# Substitutions in a minibinder against ribonuclease VapC

The target was VapC from Pseudomonadota, a member of a family of ribonucleases best known as the toxins of bacterial toxin-antitoxin systems.

Target sequence: MKYLLDTNVFREIGKTAPHENVVAWLKGVDDADIAISALTVREVTKGVAKFRARKQDIAQEIERRVAATFDAFVDRILPVDRDVAALWGNLLADSEKHIDDTGIAATARVHGLVLVTRTSAI

Starting minibinder, 63 residues: MINSEELHASMDRLRVLLREEYGEVPEDAIWGFRLDENMRVTEVQVFFVDKNGKEQLIVDRVQ

Here is the predicted structure of the unmutated complex.
């Protein structure tokens, strides 16, 4: 296990037509080396729940795609365990900007993973 | 949170390298960051498909 995907990269993987850089990157890495945080599961689940509450015509298709993507990651979803929570809490004492991004970064540090993103802004 | 000066310096070095070799900084590149115990960036990676369809991976160690 080498890589922790941020939520934006994970969302891109689940799209019907992901960006070519994401597709090429995925083909070049071993699936066993890719993880996501339980915080990403929370963010994606929240987004789907908000979308369903608006009663969009395509809500069921998005739900099906998200579930399939989670099933593909079932053994590679990293929990907010004691070590992650402790590091995360220490980081939040300085600033509560970007609460979830901080938790994902703490997860990457605790597990010694490369944090993977599609934007230079952190 | 993360030491932004060290991160930006490493990204700037990679941007210069990308411009010299490829003529532009890819807008949709995949970035990778390794963090140390102090939450400082120790390695930056960038991955993209160039204009010739060739996959590029560039790694810079932040010191």
């Amino acid at each position: 296990m080498k890589y922790l995907l941020d939520t934006n990269v994970f969302r891109e993987i689940g799209k019907t037509a992901p960006h070519e850089n994401v597709v090429a990157w995925l083909k070049g890495v071993d699936d066993a080396d890719i993880a996501i945080s339980a915080l990403t599961v929370r963010e994606v689940t929240k987004g789907v729940a908000k979308f369903r509450a608006r009663k969009q015509d395509i809500a069921q298709e998005i739900e099906r795609r998200v579930a399939a993507t989670f099933d593909a990651f079932v053994d590679r979803i990293l929990p907010v365990d004691r070590d992650v929570a402790a590091l995360w809490g220490n980081l939040l004492a300085d600033s509560e900007k970007h609460i979830d991004d901080t938790g994902i970064a703490a997860t990457a540090r605790v597990h010694g993973l490369v944090l993977v993103t599609r934007t230079s802004a952190i | 949170m993360i030491n932004s000066e060290e991160l930006h310096a490493s990204m700037d070095r990679l941007r210069v390298l990308l411009r010299e070799e490829y003529g532009e900084v890819p807008e949709d590149a995949i970035w990778g960051f390794r963090l140390d115990e102090n939450m400082r960036v120790t390695e930056v990676q960038v991955f993209f498909v160039d204009k010739n369809g060739k996959e590029q991976l560039i790694v810079d160690r932040v010191q």

The site centered on the target strand from V114 to R118 and the loop that follows it, out to I122. It was flanked by target H19 to W25 on one side and by helices carrying target L87, L91, A105 and R109 on the other. All structures and effects described here came from structure prediction and may not reflect real binding.

Each mutant was made from the working design, the best sequence at that point, and compared with it. Residues belong to the binder unless labeled as the target's.

## M1Y/L35D

According to the structural model, M1Y/L35D decreased binding. M1, in the N-terminal loop, had packed on target L91 and T102, whereas tyrosine lay against target A105. L35, in the first strand, had packed on that alanine and made a backbone hydrogen bond to target R109. Aspartate lost both contacts and rested against the arginine without a salt bridge. Placing a charge beside a nonpolar patch may have been costly, but either substitution could have been responsible.

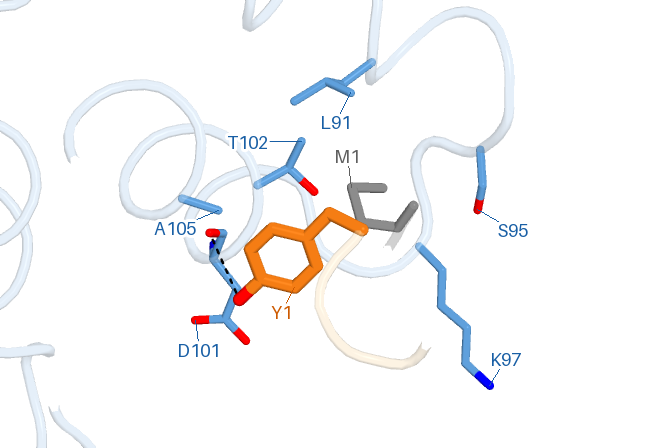
M1Y near target L91, T102 and A105, with the old side chain in gray, the new one in orange and target residues in blue. The close-ups each come from a single predicted structure, whose polar contacts are dashed; the text counts only contacts that most of the models share.

## H8Q

The binder bearing H8Q was predicted to perform like the working design. Neither histidine nor glutamine made steady contact with the target from this position in the first helix. A hydrogen bond appeared between R15 and target S120, without evident benefit, and the substitution was not kept.

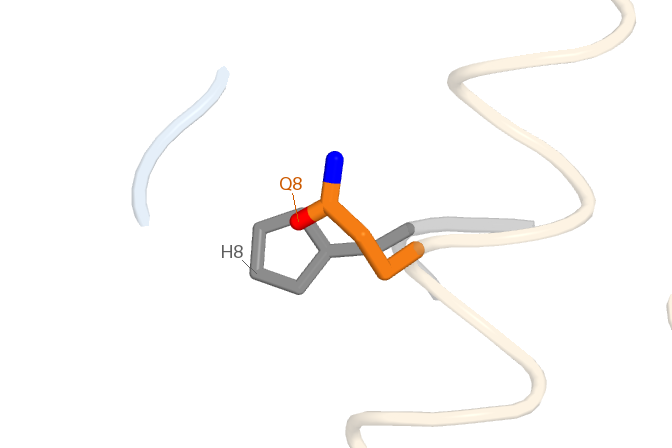
H8Q, with no target residue close enough to be drawn.

## F47R

With F47R in place, the binder was expected to bind less well. F47, in the second strand, had packed on target A24 and W25. Arginine reached target W25 and V29 and formed hydrogen bonds to target Y3 and the backbone of target G28. Elsewhere, Q45 and V49 gained packing, but the backbone bonds from L35 to target R109 and from V49 to target N21 disappeared. The new polar contacts apparently could not replace a hydrophobic ring on this helix.

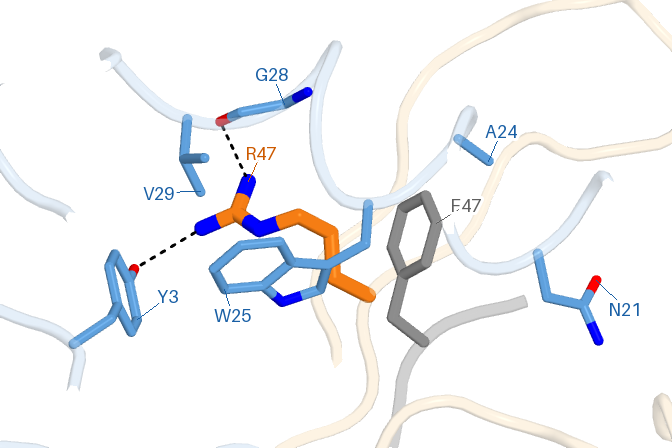
F47R among target Y3, A24, W25, G28 and V29.

## H8Q/Y22F

The computed effect of H8Q/Y22F was neutral. Both positions lay in the first helix and had no stable contact with the target before or after, so removing the tyrosine hydroxyl cost no interface bond. The L35 backbone bond to target R109 was lost, suggesting that this bond alone was not decisive.

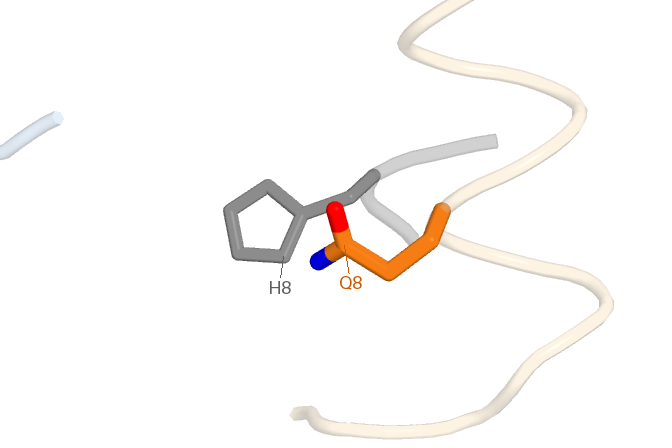
H8Q in the double mutant, with no target residue within drawing distance.

## M1I/E55K

In the model, M1I/E55K left binding essentially unchanged. Isoleucine kept the packing on target L91 but gave up target T102. In the third strand, lysine lay against target A24 just as glutamate had. That contact probably relied on the aliphatic stretch the two side chains share, which would explain why the charge could be reversed.

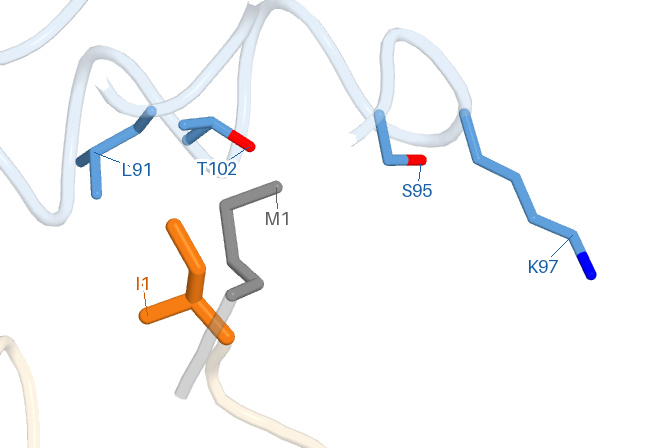
M1I near target L91, S95, K97 and T102.

## F47H

The F47H mutant was predicted to underperform the working design. Histidine still packed on target A24 and W25, although the L35 backbone bond to target R109 was lost. Since the local partners were the same, the likely difference was the quality of the packing: imidazole is smaller and more polar than a phenyl ring, and harder to strip of water.

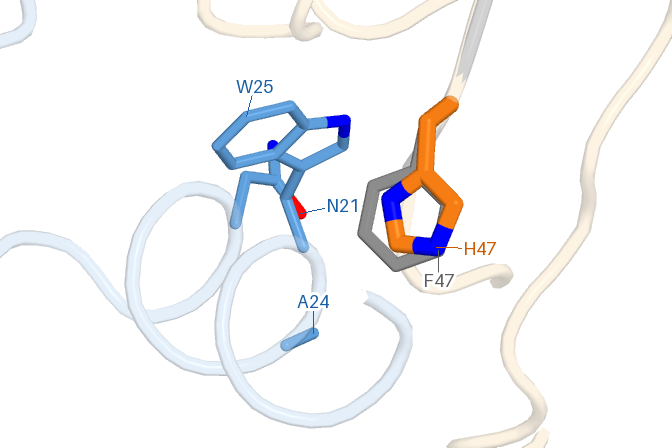
F47H beside target N21, A24 and W25.

## D28N/F47D

With D28N/F47D, weaker binding was expected. In the loop before the first strand, asparagine retained the contacts of D28 with target H19 and N21, but the salt bridge to target R118 became a hydrogen bond. Aspartate at position 47 touched target W25 and lost target A24, and the L35 backbone bond was again absent. The result fitted a preference for a hydrophobic ring at 47, though D28N may also have contributed.

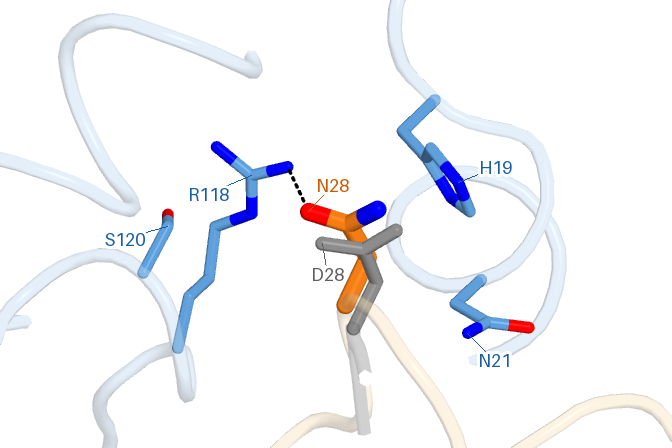
D28N near target H19, N21, R118 and S120.

## M1Q/M11H

The predicted effect of M1Q/M11H on binding was negligible. Glutamine only grazed target L91, where methionine had packed on both target L91 and T102. In the first helix, histidine took over the packing of M11 on target S120. At this stage, neither methionine appeared essential.

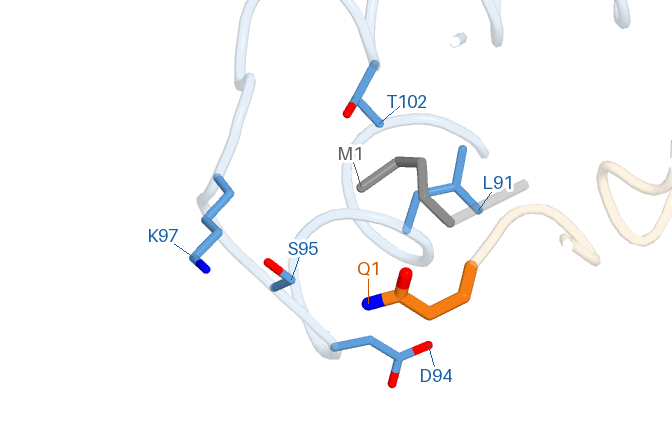
M1Q near target L91, D94, S95, K97 and T102.

## L7R

According to the model, L7R made little difference to binding. L7, in the first helix, had packed on target I122. Arginine only brushed that residue, and F33 lost its contact with it too. Leucine is the more natural partner for an isoleucine, so the contacts did not explain this tolerance.

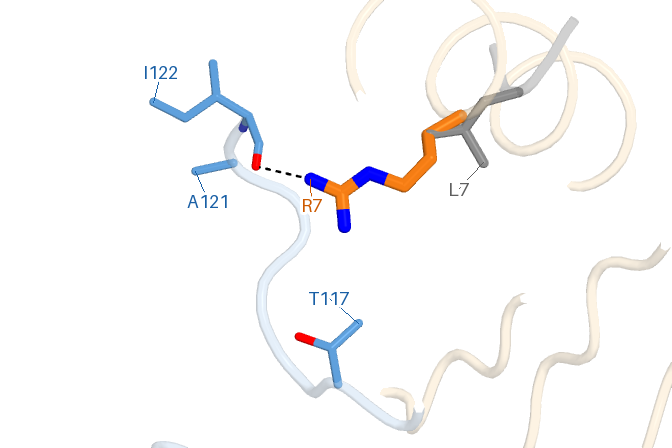
L7R beside target T117, A121 and I122.

## M11S

The binder bearing M11S was predicted to outperform the working design. Methionine had packed on target S120, whereas serine made only a glancing contact with target I122. The gains lay elsewhere: W31 packed on target I122, I2 packed on target A105, and the P26 backbone bonded to target T119. The hydrogen bond from D28 to target H19 and the packing of E55 on target A24 were lost.

A small side chain may have let the target's terminal loop settle against the binder, as the bulkier methionine and histidine had not. M11S was carried forward into the working design.

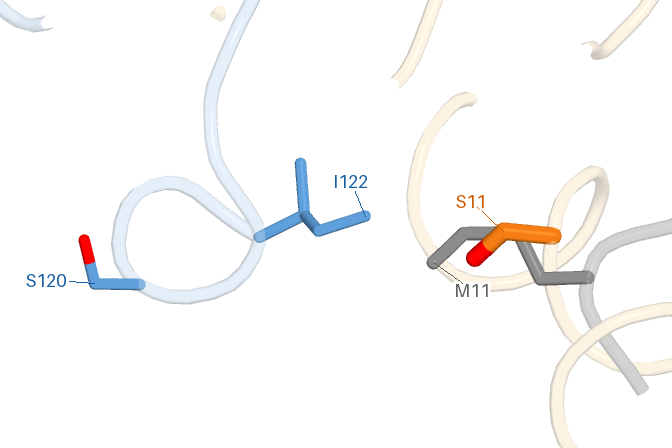
M11S near target S120 and I122.

## H8Q on the M11S background

With H8Q added to M11S, the binder was expected to bind less well. Position 8 now lightly touched target I122, whether it held histidine or glutamine. The backbone bonds from P26 and A29 to target T119 vanished, while the D28 and E55 contacts lost with M11S returned. Glutamine seemed to undo part of the new arrangement, so a substitution that had been neutral in one background carried a cost in another.

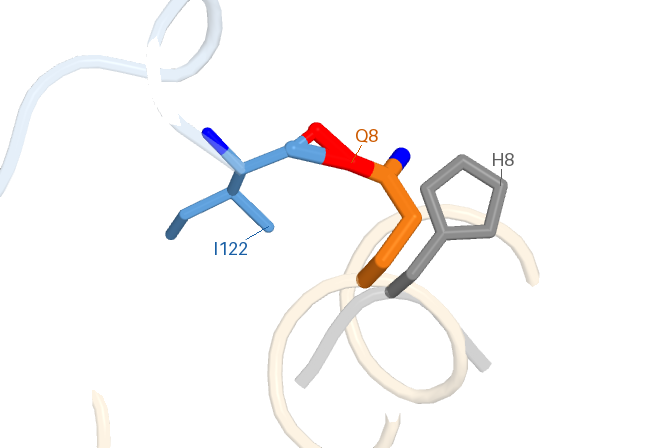
H8Q beside target I122.

## A29W/L35Y

The modeled effect of A29W/L35Y was unfavorable. A29, in the loop before the first strand, had bonded through its backbone to target T119. Tryptophan lost that bonding and only skimmed target N21 and T117 to T119. Tyrosine at 35 kept the backbone bond to target R109 and added packing on target A105, R109 and L115. A large indole may have crowded the loop, although the two substitutions were not tested separately.

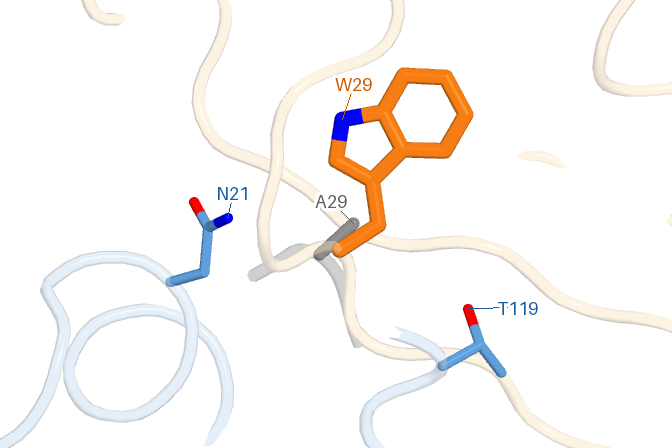
A29W near target N21 and T119.

## D28T/W31H

According to the model, D28T/W31H increased binding. Threonine gave up the salt bridge to target R118, kept the packing on target H19 and the backbone bond to target N21, and added another hydrogen bond to that asparagine. In the first strand, histidine preserved the backbone pairing with target T117 but shed the contacts of tryptophan with target T119 and I122.

Farther away, the backbone bonds from P26 and E27 to target T119 were lost, as was the packing of I2 on target A105. In exchange, M1 reached target L87, and S4 bonded to the backbones of target L91 and S95. The binder appeared to have traded contacts around target T119 for a better-seated N-terminus. Both substitutions were kept, making M11S/D28T/W31H the working design.

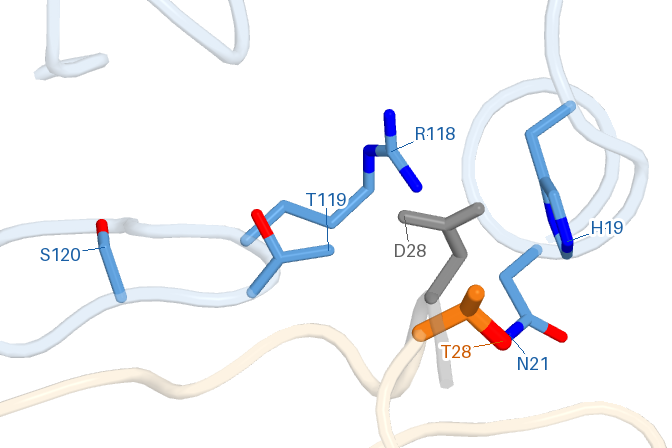
D28T among target H19, N21, R118, T119 and S120.

## T28G

The T28G mutant was predicted to fall far below the working design. Glycine kept the backbone bond to target N21 but lost the other hydrogen bond and the packing on target H19. H31 gained a contact with target T119 and D36 with target R109, while the recent contacts of M1 and S4 disappeared. The branched threonine side chain probably both anchored and stiffened the loop, and glycine could do neither.

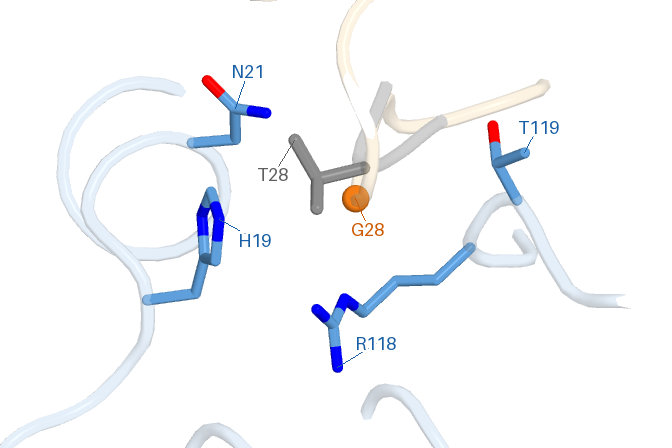
T28G near target H19, N21, R118 and T119.

## H31W

With H31W restoring the original tryptophan, the binder was expected to bind much less well. Backbone pairing with target T117 persisted, the indole packed on target T119 and S120, and R34 bonded to the backbone of target G112. However, M1 lost target L87 and L91, and S4 lost its backbone bond to target L91. This reversion isolated the value of histidine alongside T28. The larger ring may have favored a pose that drew the N-terminus away from the target.

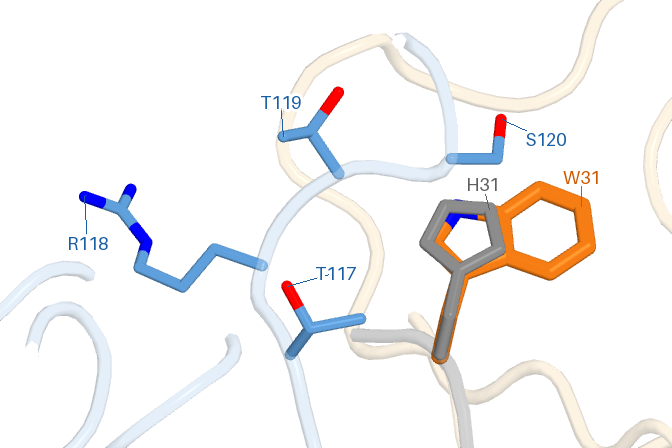
H31W beside target T117, R118, T119 and S120.

## E5D/H31W

The computed effect of E5D/H31W was strongly unfavorable. E5, in the first helix, had formed a salt bridge with target K97, and aspartate, one methylene shorter, made no lasting contact. Tryptophan bonded to target T119 and packed on target T119 and I122, while the same M1 and S4 contacts were lost as with H31W alone. Because that substitution had already caused a large predicted drop, the share of E5D was unclear.

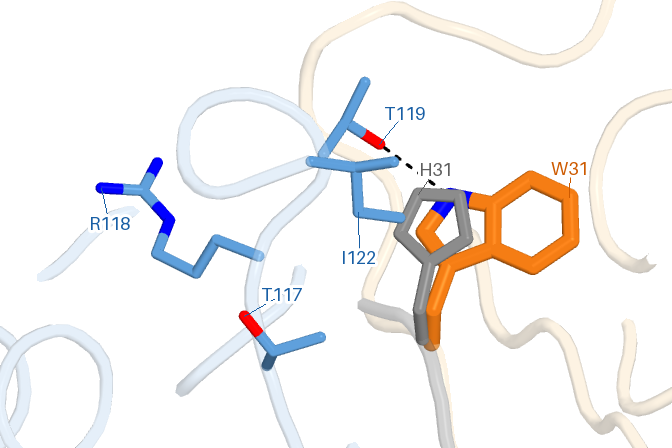
H31W in the double mutant, near target T117, R118, T119 and I122.

## E5D/T28G

In the model, E5D/T28G decreased binding sharply. The salt bridge to target K97 was again absent. Glycine lost target H19 and one bond to target N21, and both it and A29 formed backbone bonds with target T119. M1 lost target L87, and S4 lost its bonds to target L91 and S95. Once more, contacts at target T119 came with a looser N-terminus, and T28G alone could have accounted for the outcome.

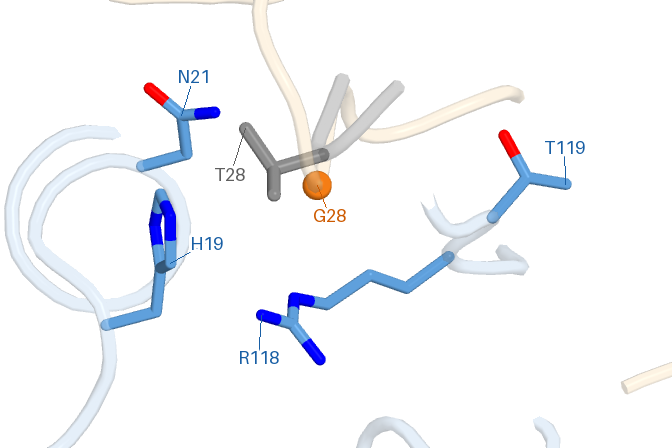
T28G in the double mutant, near target H19, N21, R118 and T119.

## E37Y

The binder bearing E37Y was predicted to underperform the working design. From the loop after the first strand, glutamate had made only slight contact with target R109. Tyrosine packed on it, as did L35. Meanwhile, D12, R15 and F33 lost their packing on target A121, S120 and I122, respectively. An aromatic ring can pair well with arginine, but here the local gain apparently came at the expense of the target's terminal loop.

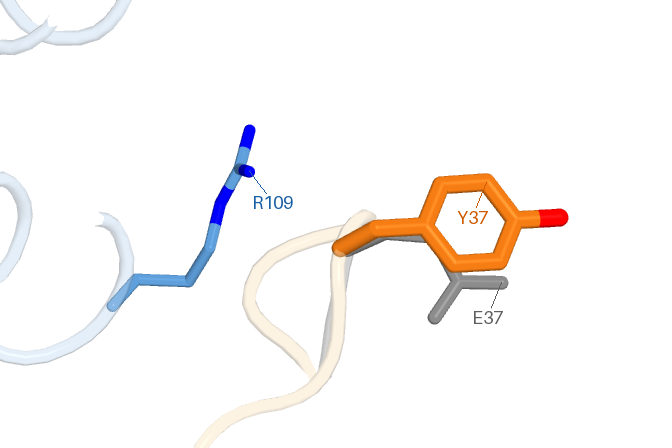
E37Y beside target R109.

## F48L

With F48L in place, far weaker binding was expected. F48, in the second strand, had scarcely touched target N21, yet the mutant could not be placed on the target with confidence, so its contacts could not be assessed. The phenylalanine may have supported the binder's own fold, holding its neighbors F47 and V49 in position.

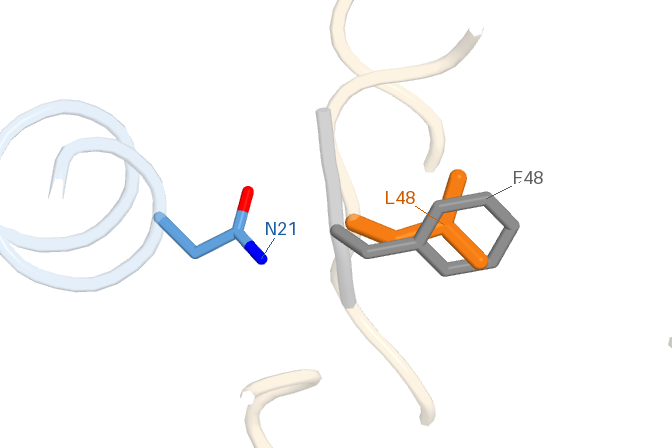
F48L near target N21.

## The final design

The best design overall carried M11S/D28T/W31H. It was predicted to bind far better than the starting minibinder, and its interface was modeled with confidence.

Final sequence: MINSEELHASSDRLRVLLREEYGEVPETAIHGFRLDENMRVTEVQVFFVDKNGKEQLIVDRVQ

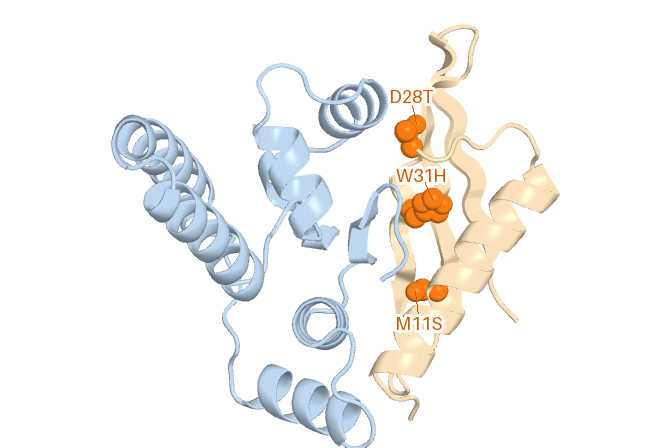
The final complex, with the target in pale blue, the binder in pale orange and the side chains that differ from the start as orange spheres.

## What the predictions favored against VapC

The predictions favored a binder strand paired with the target's strand, through the backbones of H31 and F33 and target T117 and L115. Hydrophobic side chains lined both sides. I30 and F47 covered the helix around target W25, while L35 and M39 lay against target A105, with M39 also reaching target L87, L91 and R109. Of these, only positions 35 and 47 were varied. Phenylalanine was preferred at 47 over every polar or charged alternative tried, and F48 was worth keeping despite its minimal contact.

Near the target's terminal loop, the predictions favored compact polar residues. Serine suited position 11, where it ultimately bonded to the backbone of target I122, as did H8. Histidine was strongly preferred to tryptophan at 31, and threonine to glycine at 28, against target H19 and N21. This combination went with a well-seated N-terminus, with M1 on target L87 and L91, S4 bonded to the target backbone, and E5 paired with target K97.

The predictions argued against glycine at 28, tryptophan at 31, tyrosine at 37, leucine at 48, polar groups at 47 and, once S11 was present, glutamine at 8. More generally, they disfavored larger side chains that gained local contacts while loosening the binder's hold elsewhere.